# Fitting a minibinder to an HPt domain

A lone phenylalanine lies among leucines, a tyrosine and a scattering of charged side chains on one helical face of an HPt domain-containing protein from a Gammaproteobacteria bacterium. That face is the target for a 73-residue minibinder. All structures and outcomes here are computed, not measured.

Target sequence: MPDESDIQARLQALRTAYAEQLPDKLAEVARQWAGMQAQPWSPEQAAVLHRQLHTLAGSAPTFGFADIGRRARQAERLLKAWSNALHGPGEGEAAELNGHIQALCTGHGDLRA

Starting binder: QEFPSPIYPLVKNFNGGDIEDFEEAIESLEKWIESADSDDPADKEDIKLAEELIDLIREAIELIKEKKKKKKQ

Predicted starting complex, target first:
């Protein structure tokens, strides 16, 4: 009996399924970034982080997590400016990216919900 | 890249007849799926959810069309 109520319930189920994956996705982003900060600049590692952020920027707003999506896009744009650079970001740029990644990873999936 | 339409306008505006917004959401989801790496395990899960969302949006569009046709008839 497909009707509006059935569609709404299935939409909520999809959002719930996505939300259950979010802590792991955010933990992967945080782990990737921390590993990059502990090593010399690597375009290959930056490309990994860029893909993770790109995926979040597209998928999170789709499933109703617009703030996570926006923060992921901000971080993605900063990182993309450096992804093909001969050298990594400067101290100020790295601190800015770190701020965006910390806000992305702790503001929603930590204990605030 | 353009963001797909949020899930909640589909629920709130279901009877409002915004089929064009739903069709744009499907197009955005399809483009996102094509840009994703189907061999990446993380992308596989997101692709599956996106495909399910596309199917659901199509069902919503059909219900809206049936309601509009029935009211006009």
């Amino acid at each position: 009996m497909p009707d509006e109520s059935d569609i709404q319930a299935r939409l909520q189920a999809l959002r719930t399924a996505y939300a259950e994956q979010l802590p792991d996705k955010l933990a992967e982003v945080a782990r990737q970034w921390a590993g990059m900060q502990a090593q010399p600049w690597s375009p290959e590692q930056a490309a990994v982080l860029h893909r993770q952020l790109h995926t979040l920027a597209g998928s999170a707003p789709t499933f109703g997590f617009a703030d996570i999506g926006r923060r992921a896009r901000q971080a993605e744009r900063l990182l993309k400016a450096w992804s093909n650079a001969l050298h990594g970001p400067g101290e100020g740029e790295a601190a800015e990216l770190n701020g965006h990644i910390q806000a992305l990873c702790t503001g929603h999936g930590d204990l605030r919900a | 890249q353009e963001f797909p339409s949020p899930i909640y306008p589909l629920v709130k505006n279901f009877n409002g007849g915004d089929i064009e917004d739903f069709e744009e959401a499907i197009e955005s989801l399809e483009k996102w799926i094509e840009s994703a790496d189907s061999d990446d395990p993380a992308d596989k899960e997101d692709i599956k959810l996106a495909e399910e969302l596309i199917d659901l949006i199509r069902e919503a569009i059909e219900l809206i069309k049936e309601k509009k046709k029935k009211k006009k008839q």

Each round makes replacements in the baseline, meaning the best binder so far.

## Round 1

Problem: Binder P4 grazes target T62, Y8 rests on target R15, and L49, in helix 3, nestles against target A17, Y18 and F63. Predicted gain, loss or no change from P4H/Y8S/L49W?

Solution: A large loss, with no reliable bound structure. Tryptophan may overfill the leucine's space, though any of the three replacements could be responsible.

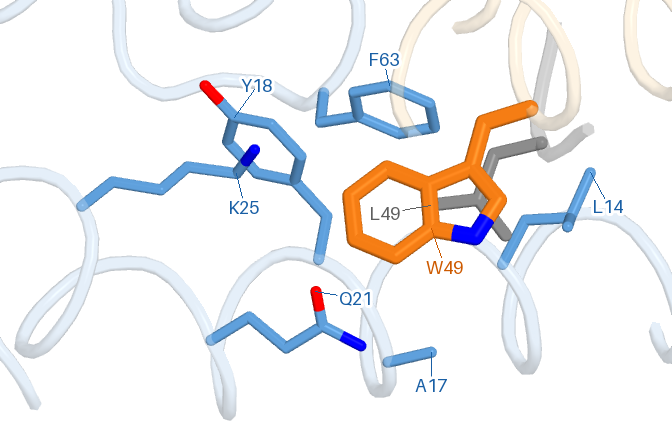
L49W near target A17, Y18 and F63, with the old side chain gray, the new one orange and target residues blue. These views use one predicted model apiece and draw its polar contacts as dashes; the text counts only contacts that most of the models share.

## Round 2

Problem: Binder W32 skims target T55, G58 and S59, D46 forms a salt bridge with target K25, and L63 touches target D3 and I7. Does W32H/D46E/L63E make a better predicted binder?

Solution: No, a far worse one. H32 touches target S59, E46 trades its bridge for target Y18 and S59, and E63 loses target I7. The missing charge pair and hydrophobic contact may both matter.

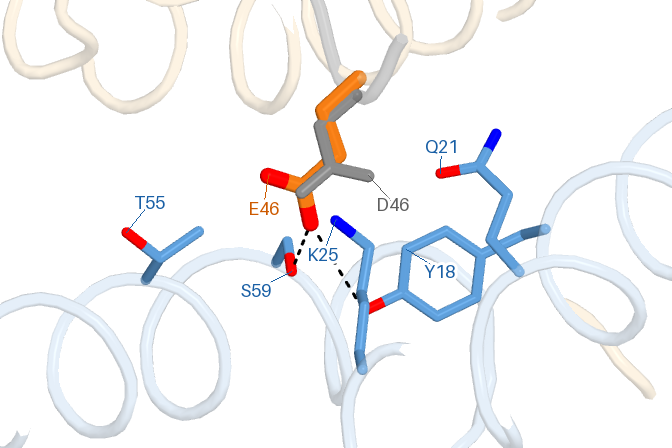
D46E with target Y18, K25 and S59.

## Round 3

Problem: Binder V11 touches target L11, L49 sits by target Y18 and F63, and L56 covers target I7, R10 and L11. Where is V11I/L49W/L56P predicted to land relative to the baseline?

Solution: Far below it, without a dependable pose. Proline probably disrupts helix 3, and tryptophan may add crowding.

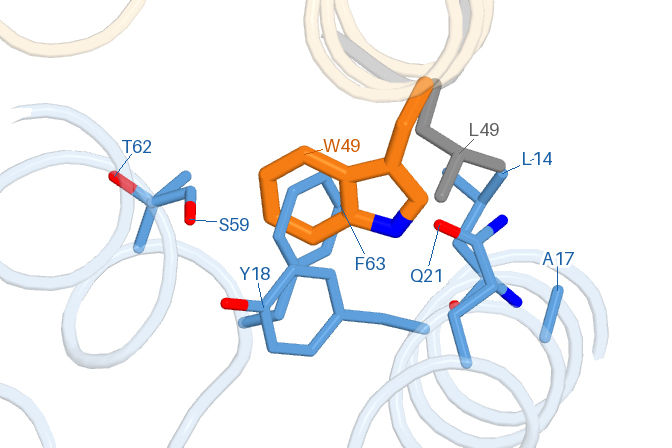
L49W, overlaid on the earlier design's pose, near target Y18 and F63.

## Round 4

Problem: Binder loop residue S5 brushes target T62. In helix 3, A42 just reaches target K25 and E45 meets target Q21. Is modelled binding worse or better with S5N/A42S/E45Q?

Solution: Better, and this becomes the baseline. N5 touches target P61 and hydrogen-bonds to T62, S42 hydrogen-bonds to target K25, and Q45 keeps target Q21. The added hydrogen bonds plausibly help, though no replacement is tested alone.

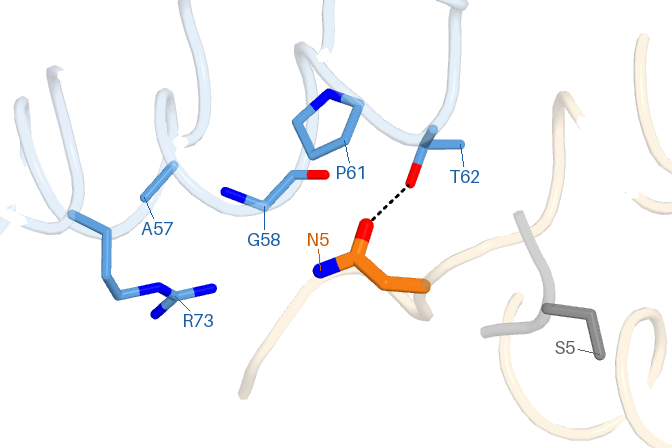
S5N near target P61 and T62, with the old binder overlaid on the new pose.

## Round 5

Problem: Binder W32, in helix 2, now has no consistent contact with the target. Is W32F a predicted improvement?

Solution: No, it's a step backward. F32 reaches target G58 and S59, but binder Y8 loses target L11, R15 and F63. The larger tryptophan may help hold helix 1 in position.

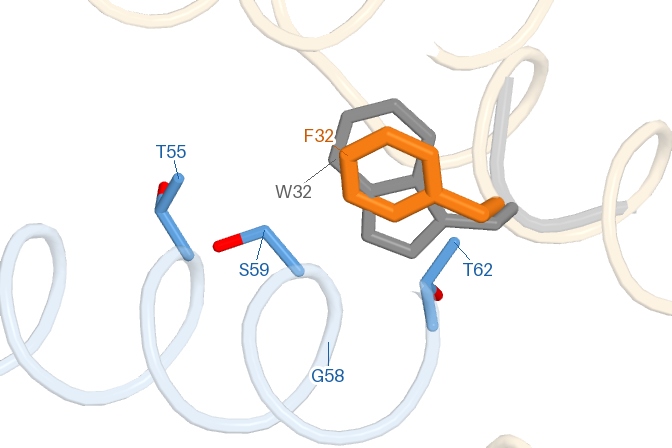
W32F near target G58 and S59, with the old binder overlaid on the new pose.

## Round 6

Problem: Binder Y8 lies against target L11, R15, F63 and G64, with a backbone hydrogen bond to T62. Binder G16 and W32 make no lasting contact. Computed gain, loss or no change from Y8F/G16K/W32F?

Solution: A loss. F8 keeps only target L11 and R15, F32 meets target T55, G58 and S59, and K16 stays unengaged. Since W32F loses by itself, the value of the tyrosine hydroxyl remains uncertain.

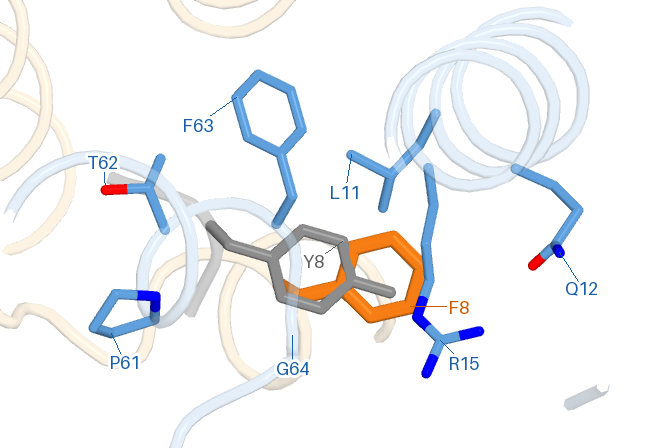
Y8F with target L11, R15, F63 and G64.

## Round 7

Problem: On helix 3, binder E59 touches target P2 and pairs with R10, while binder D43 and D55 lack regular partners. Does D43E/D55E/E59D improve predicted binding?

Solution: Yes, it does, and all three carry forward. E43 forms a salt bridge with target R51, E55 grazes target R10, and D59 keeps the old contacts. Glutamate's extra reach at 43 is a plausible but unisolated cause.

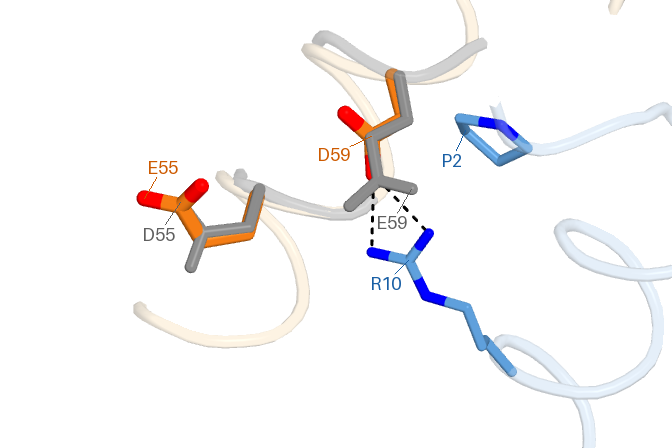
E59D and D55E with target P2 and R10.

## Round 8

Problem: Binder P4 and K12 make backbone hydrogen bonds to target T62 and Q8 respectively, and N5 lightly contacts the region around target P61. Where does P4L/N5V/K12T land in the predictions?

Solution: Far below the baseline. L4 takes over target G58 and S59 from binder F3, V5 takes the bond to target T62, and T12 only brushes target Q8 and L11. Removing the rigid proline may let the loop shift unfavorably.

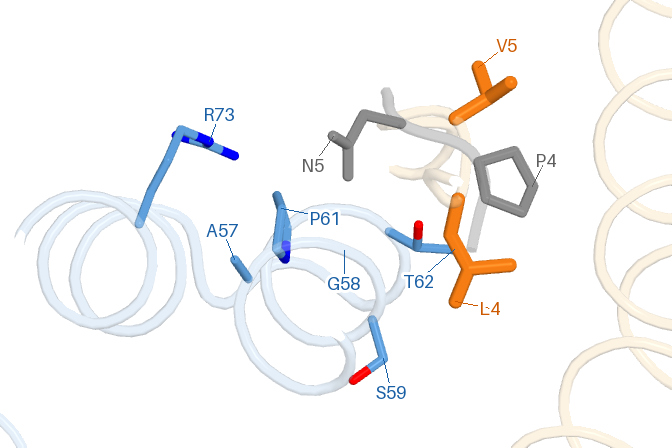
P4L and N5V with target G58, S59 and T62.

## Round 9

Problem: Binder L63, late in helix 3, leans on target D3, E4 and I7. Is binding expected to be worse or better with L63Y?

Solution: Worse. Tyrosine keeps those neighbors, but binder K67 loses its salt bridge to target E4, and Y8 its backbone bond to target T62. The bulkier ring may nudge the helix away.

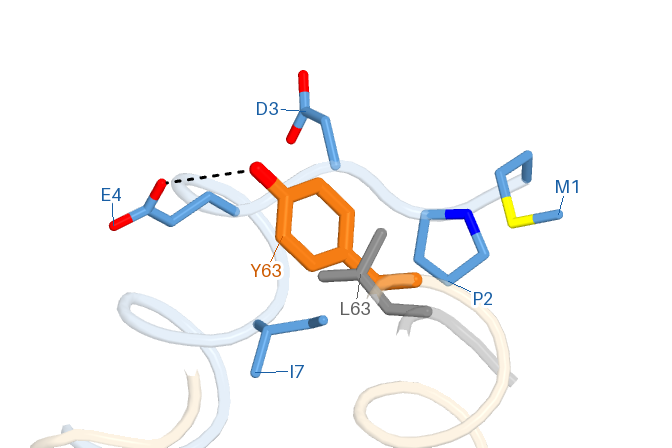
L63Y with target D3, E4 and I7.

## Round 10

Problem: Binder E52, in helix 3, rests against target L14. Is E52Q a computed improvement over the baseline?

Solution: No, it's on par, so E52 stays. Glutamine makes the same contact, suggesting that charge matters little beside this leucine.

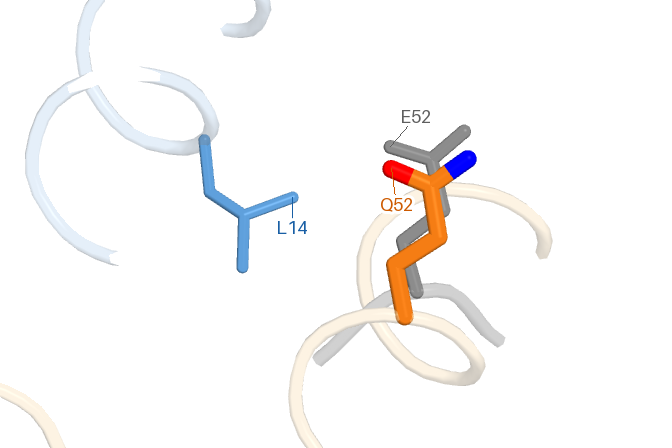
E52Q beside target L14.

## Round 11

Problem: Binder D59 touches target P2 and forms a salt bridge with R10. Expected gain, loss or no change from D59Y?

Solution: A loss. Tyrosine touches target P2 and I7 but gives up the bridge. A neutral ring apparently cannot make up for an acid facing the arginine.

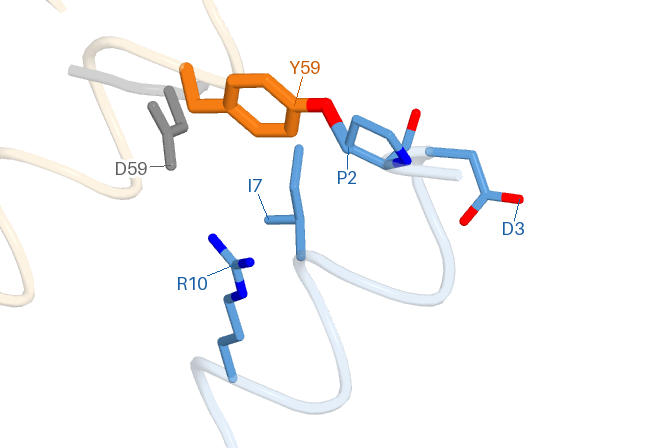
D59Y with target P2, I7 and R10.

## Round 12

Problem: Binder I7 meets target T62, A36 skims target R51, and L56 lies across target I7, R10 and L11. Does I7K/A36F/L56R make a better binder in the model?

Solution: No, a far worse one, with no trustworthy placement. Putting positive charges at hydrophobic positions is probably costly, especially next to target R10.

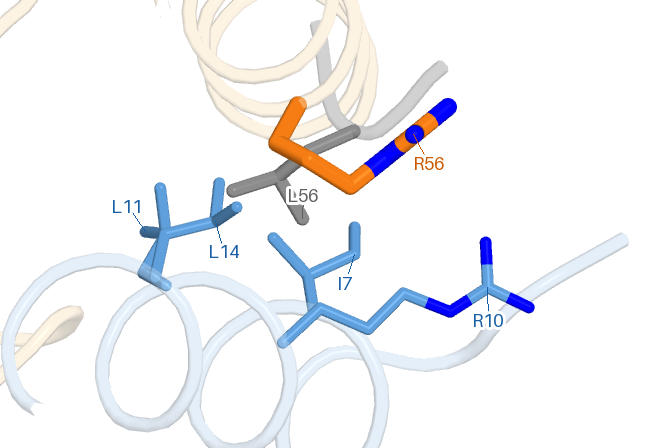
L56R with target I7, R10 and L11.

## Round 13

Problem: Binder S42 hydrogen-bonds to target K25, E43 pairs with target R51, and L49 contacts target A17, Y18 and F63. Where is S42A/E43R/L49K predicted to land?

Solution: Far below the baseline. A42 loses its hydrogen bond, and R43 bonds to target T55 but faces the like charge of R51. K49 adds target L14, yet carries a charge into largely hydrophobic surroundings. Each could hurt.

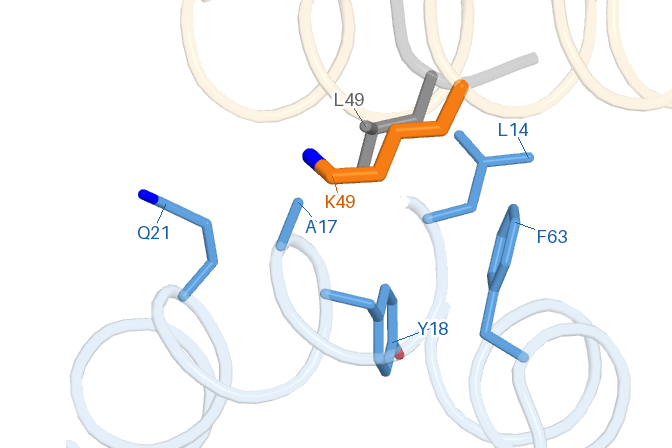
L49K with target L14, Y18 and F63.

## Round 14

Problem: Binder S28, in helix 2, has no persistent target contact. Is predicted binding worse or better with S28W?

Solution: Better, giving a new baseline. W28 only grazes target G58 and T62, but binder W32 now settles against target S59 and T62, and K12 against target L11. Binder F3 lets go of target G58 and S59. The new ring may work indirectly, bracing W32 one turn away.

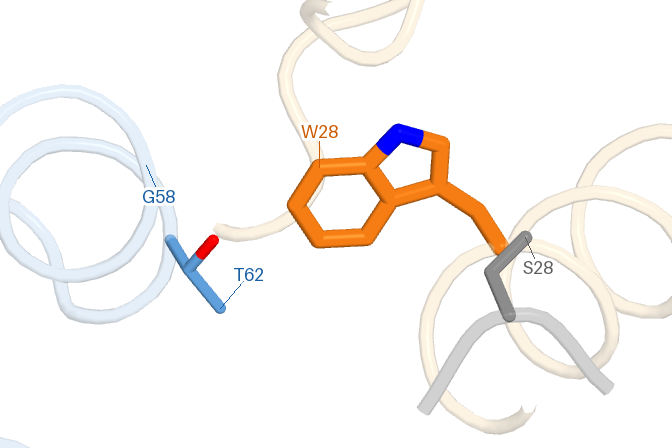
S28W with target G58 and T62.

## Round 15

Problem: Binder L49 and L53 both touch target F63, with L53 also on target L14, and K67 pairs with target E4. Is L49Y/L53F/K67E a modelled improvement?

Solution: No, it's a large step backward, leaving the pose uncertain. The rings may crowd target F63, while E67 could repel target E4.

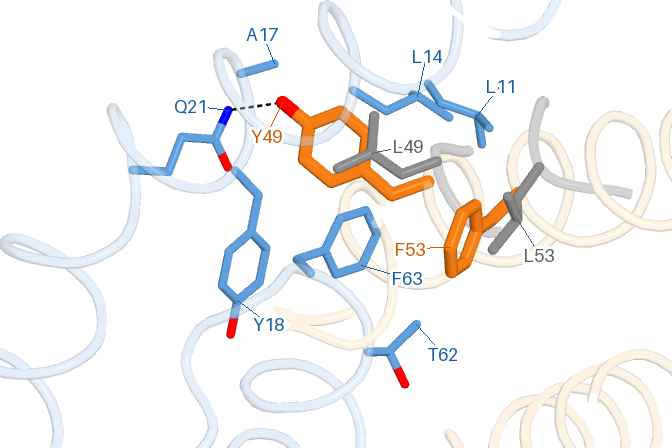
L49Y and L53F with target L14, Y18 and F63.

## Round 16

Problem: Binder Q1 brushes target H54 and R73, W32 contacts target S59, T62 and F63, and binder R58 has no stable partner. Predicted gain, loss or no change from Q1S/W32F/R58K?

Solution: A large loss. S1 skims target R73, K58 stays unengaged, and F32 retains only target S59. Binder Y8 loses the same contacts as in round 5, making W32F the leading suspect.

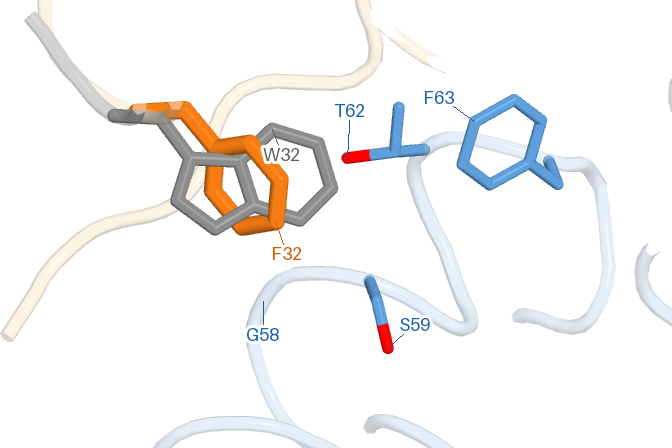
W32F with target S59, T62 and F63.

## Round 17

Problem: Binder loop residue N15 just reaches target E4, Q45 meets target Q21, and L49 sits against target A17, Y18 and F63. Does N15R/Q45A/L49Y make a better predicted binder?

Solution: No, a far worse one. R15 gains a salt bridge to target E4, and Y49 adds target L14 and Q21. However, A45 loses contact, and binder E2 loses its bridge to target R73. These mixed changes don't explain so large a drop.

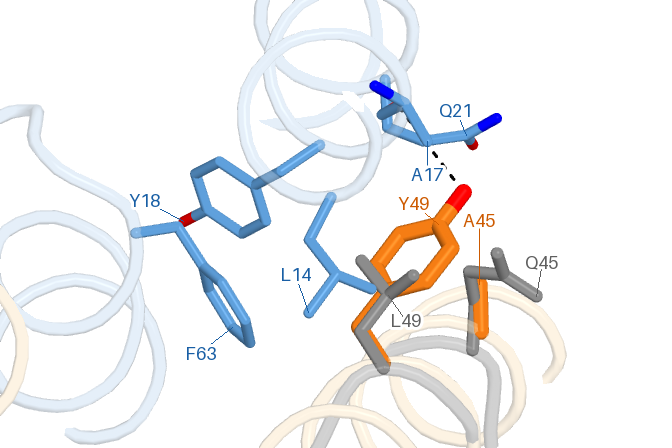
L49Y and Q45A with target Y18, Q21 and F63.

## What this target wants

The best design comes from round 14 and carries S5N/S28W/A42S/D43E/E45Q/D55E/E59D. It is predicted to bind far better than the start, with a confidently modelled interface.

Final binder: QEFPNPIYPLVKNFNGGDIEDFEEAIEWLEKWIESADSDDPSEKQDIKLAEELIELIRDAIELIKEKKKKKKQ

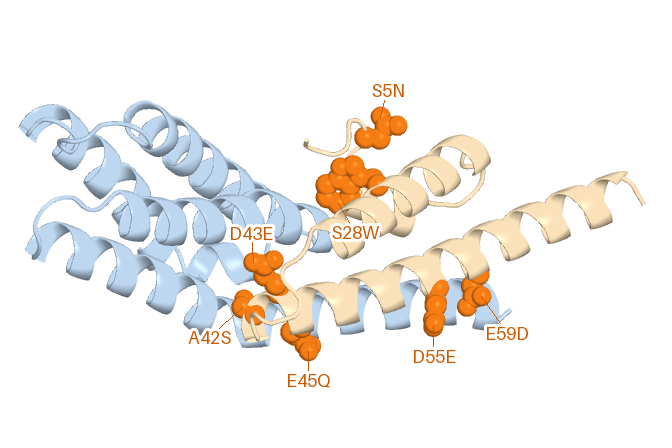
The final complex, with the target pale blue, the binder pale orange and side chains that differ from the start as orange spheres.

The predictions favor leucines at binder positions 49, 53 and 56, covering target I7, L11, L14, Y18 and F63, with another at 63 near the target's N-terminus. Binder Y8 and W32 also meet target F63, and a tryptophan at 28 appears to support W32.

Around this core, they favor complementary charges: acids at binder 43, 46 and 59 facing target R51, K25 and R10 respectively, and lysine at 67 facing target E4. Binder S42 adds a hydrogen bond to target K25, while position 52 accepts glutamate or glutamine.

The clearest replacements to avoid, each tested alone, are W32F, D59Y and L63Y. Every variant with an aromatic, a charge or a proline at 49, 53 or 56 is also predicted to bind far worse, though always in company with other replacements.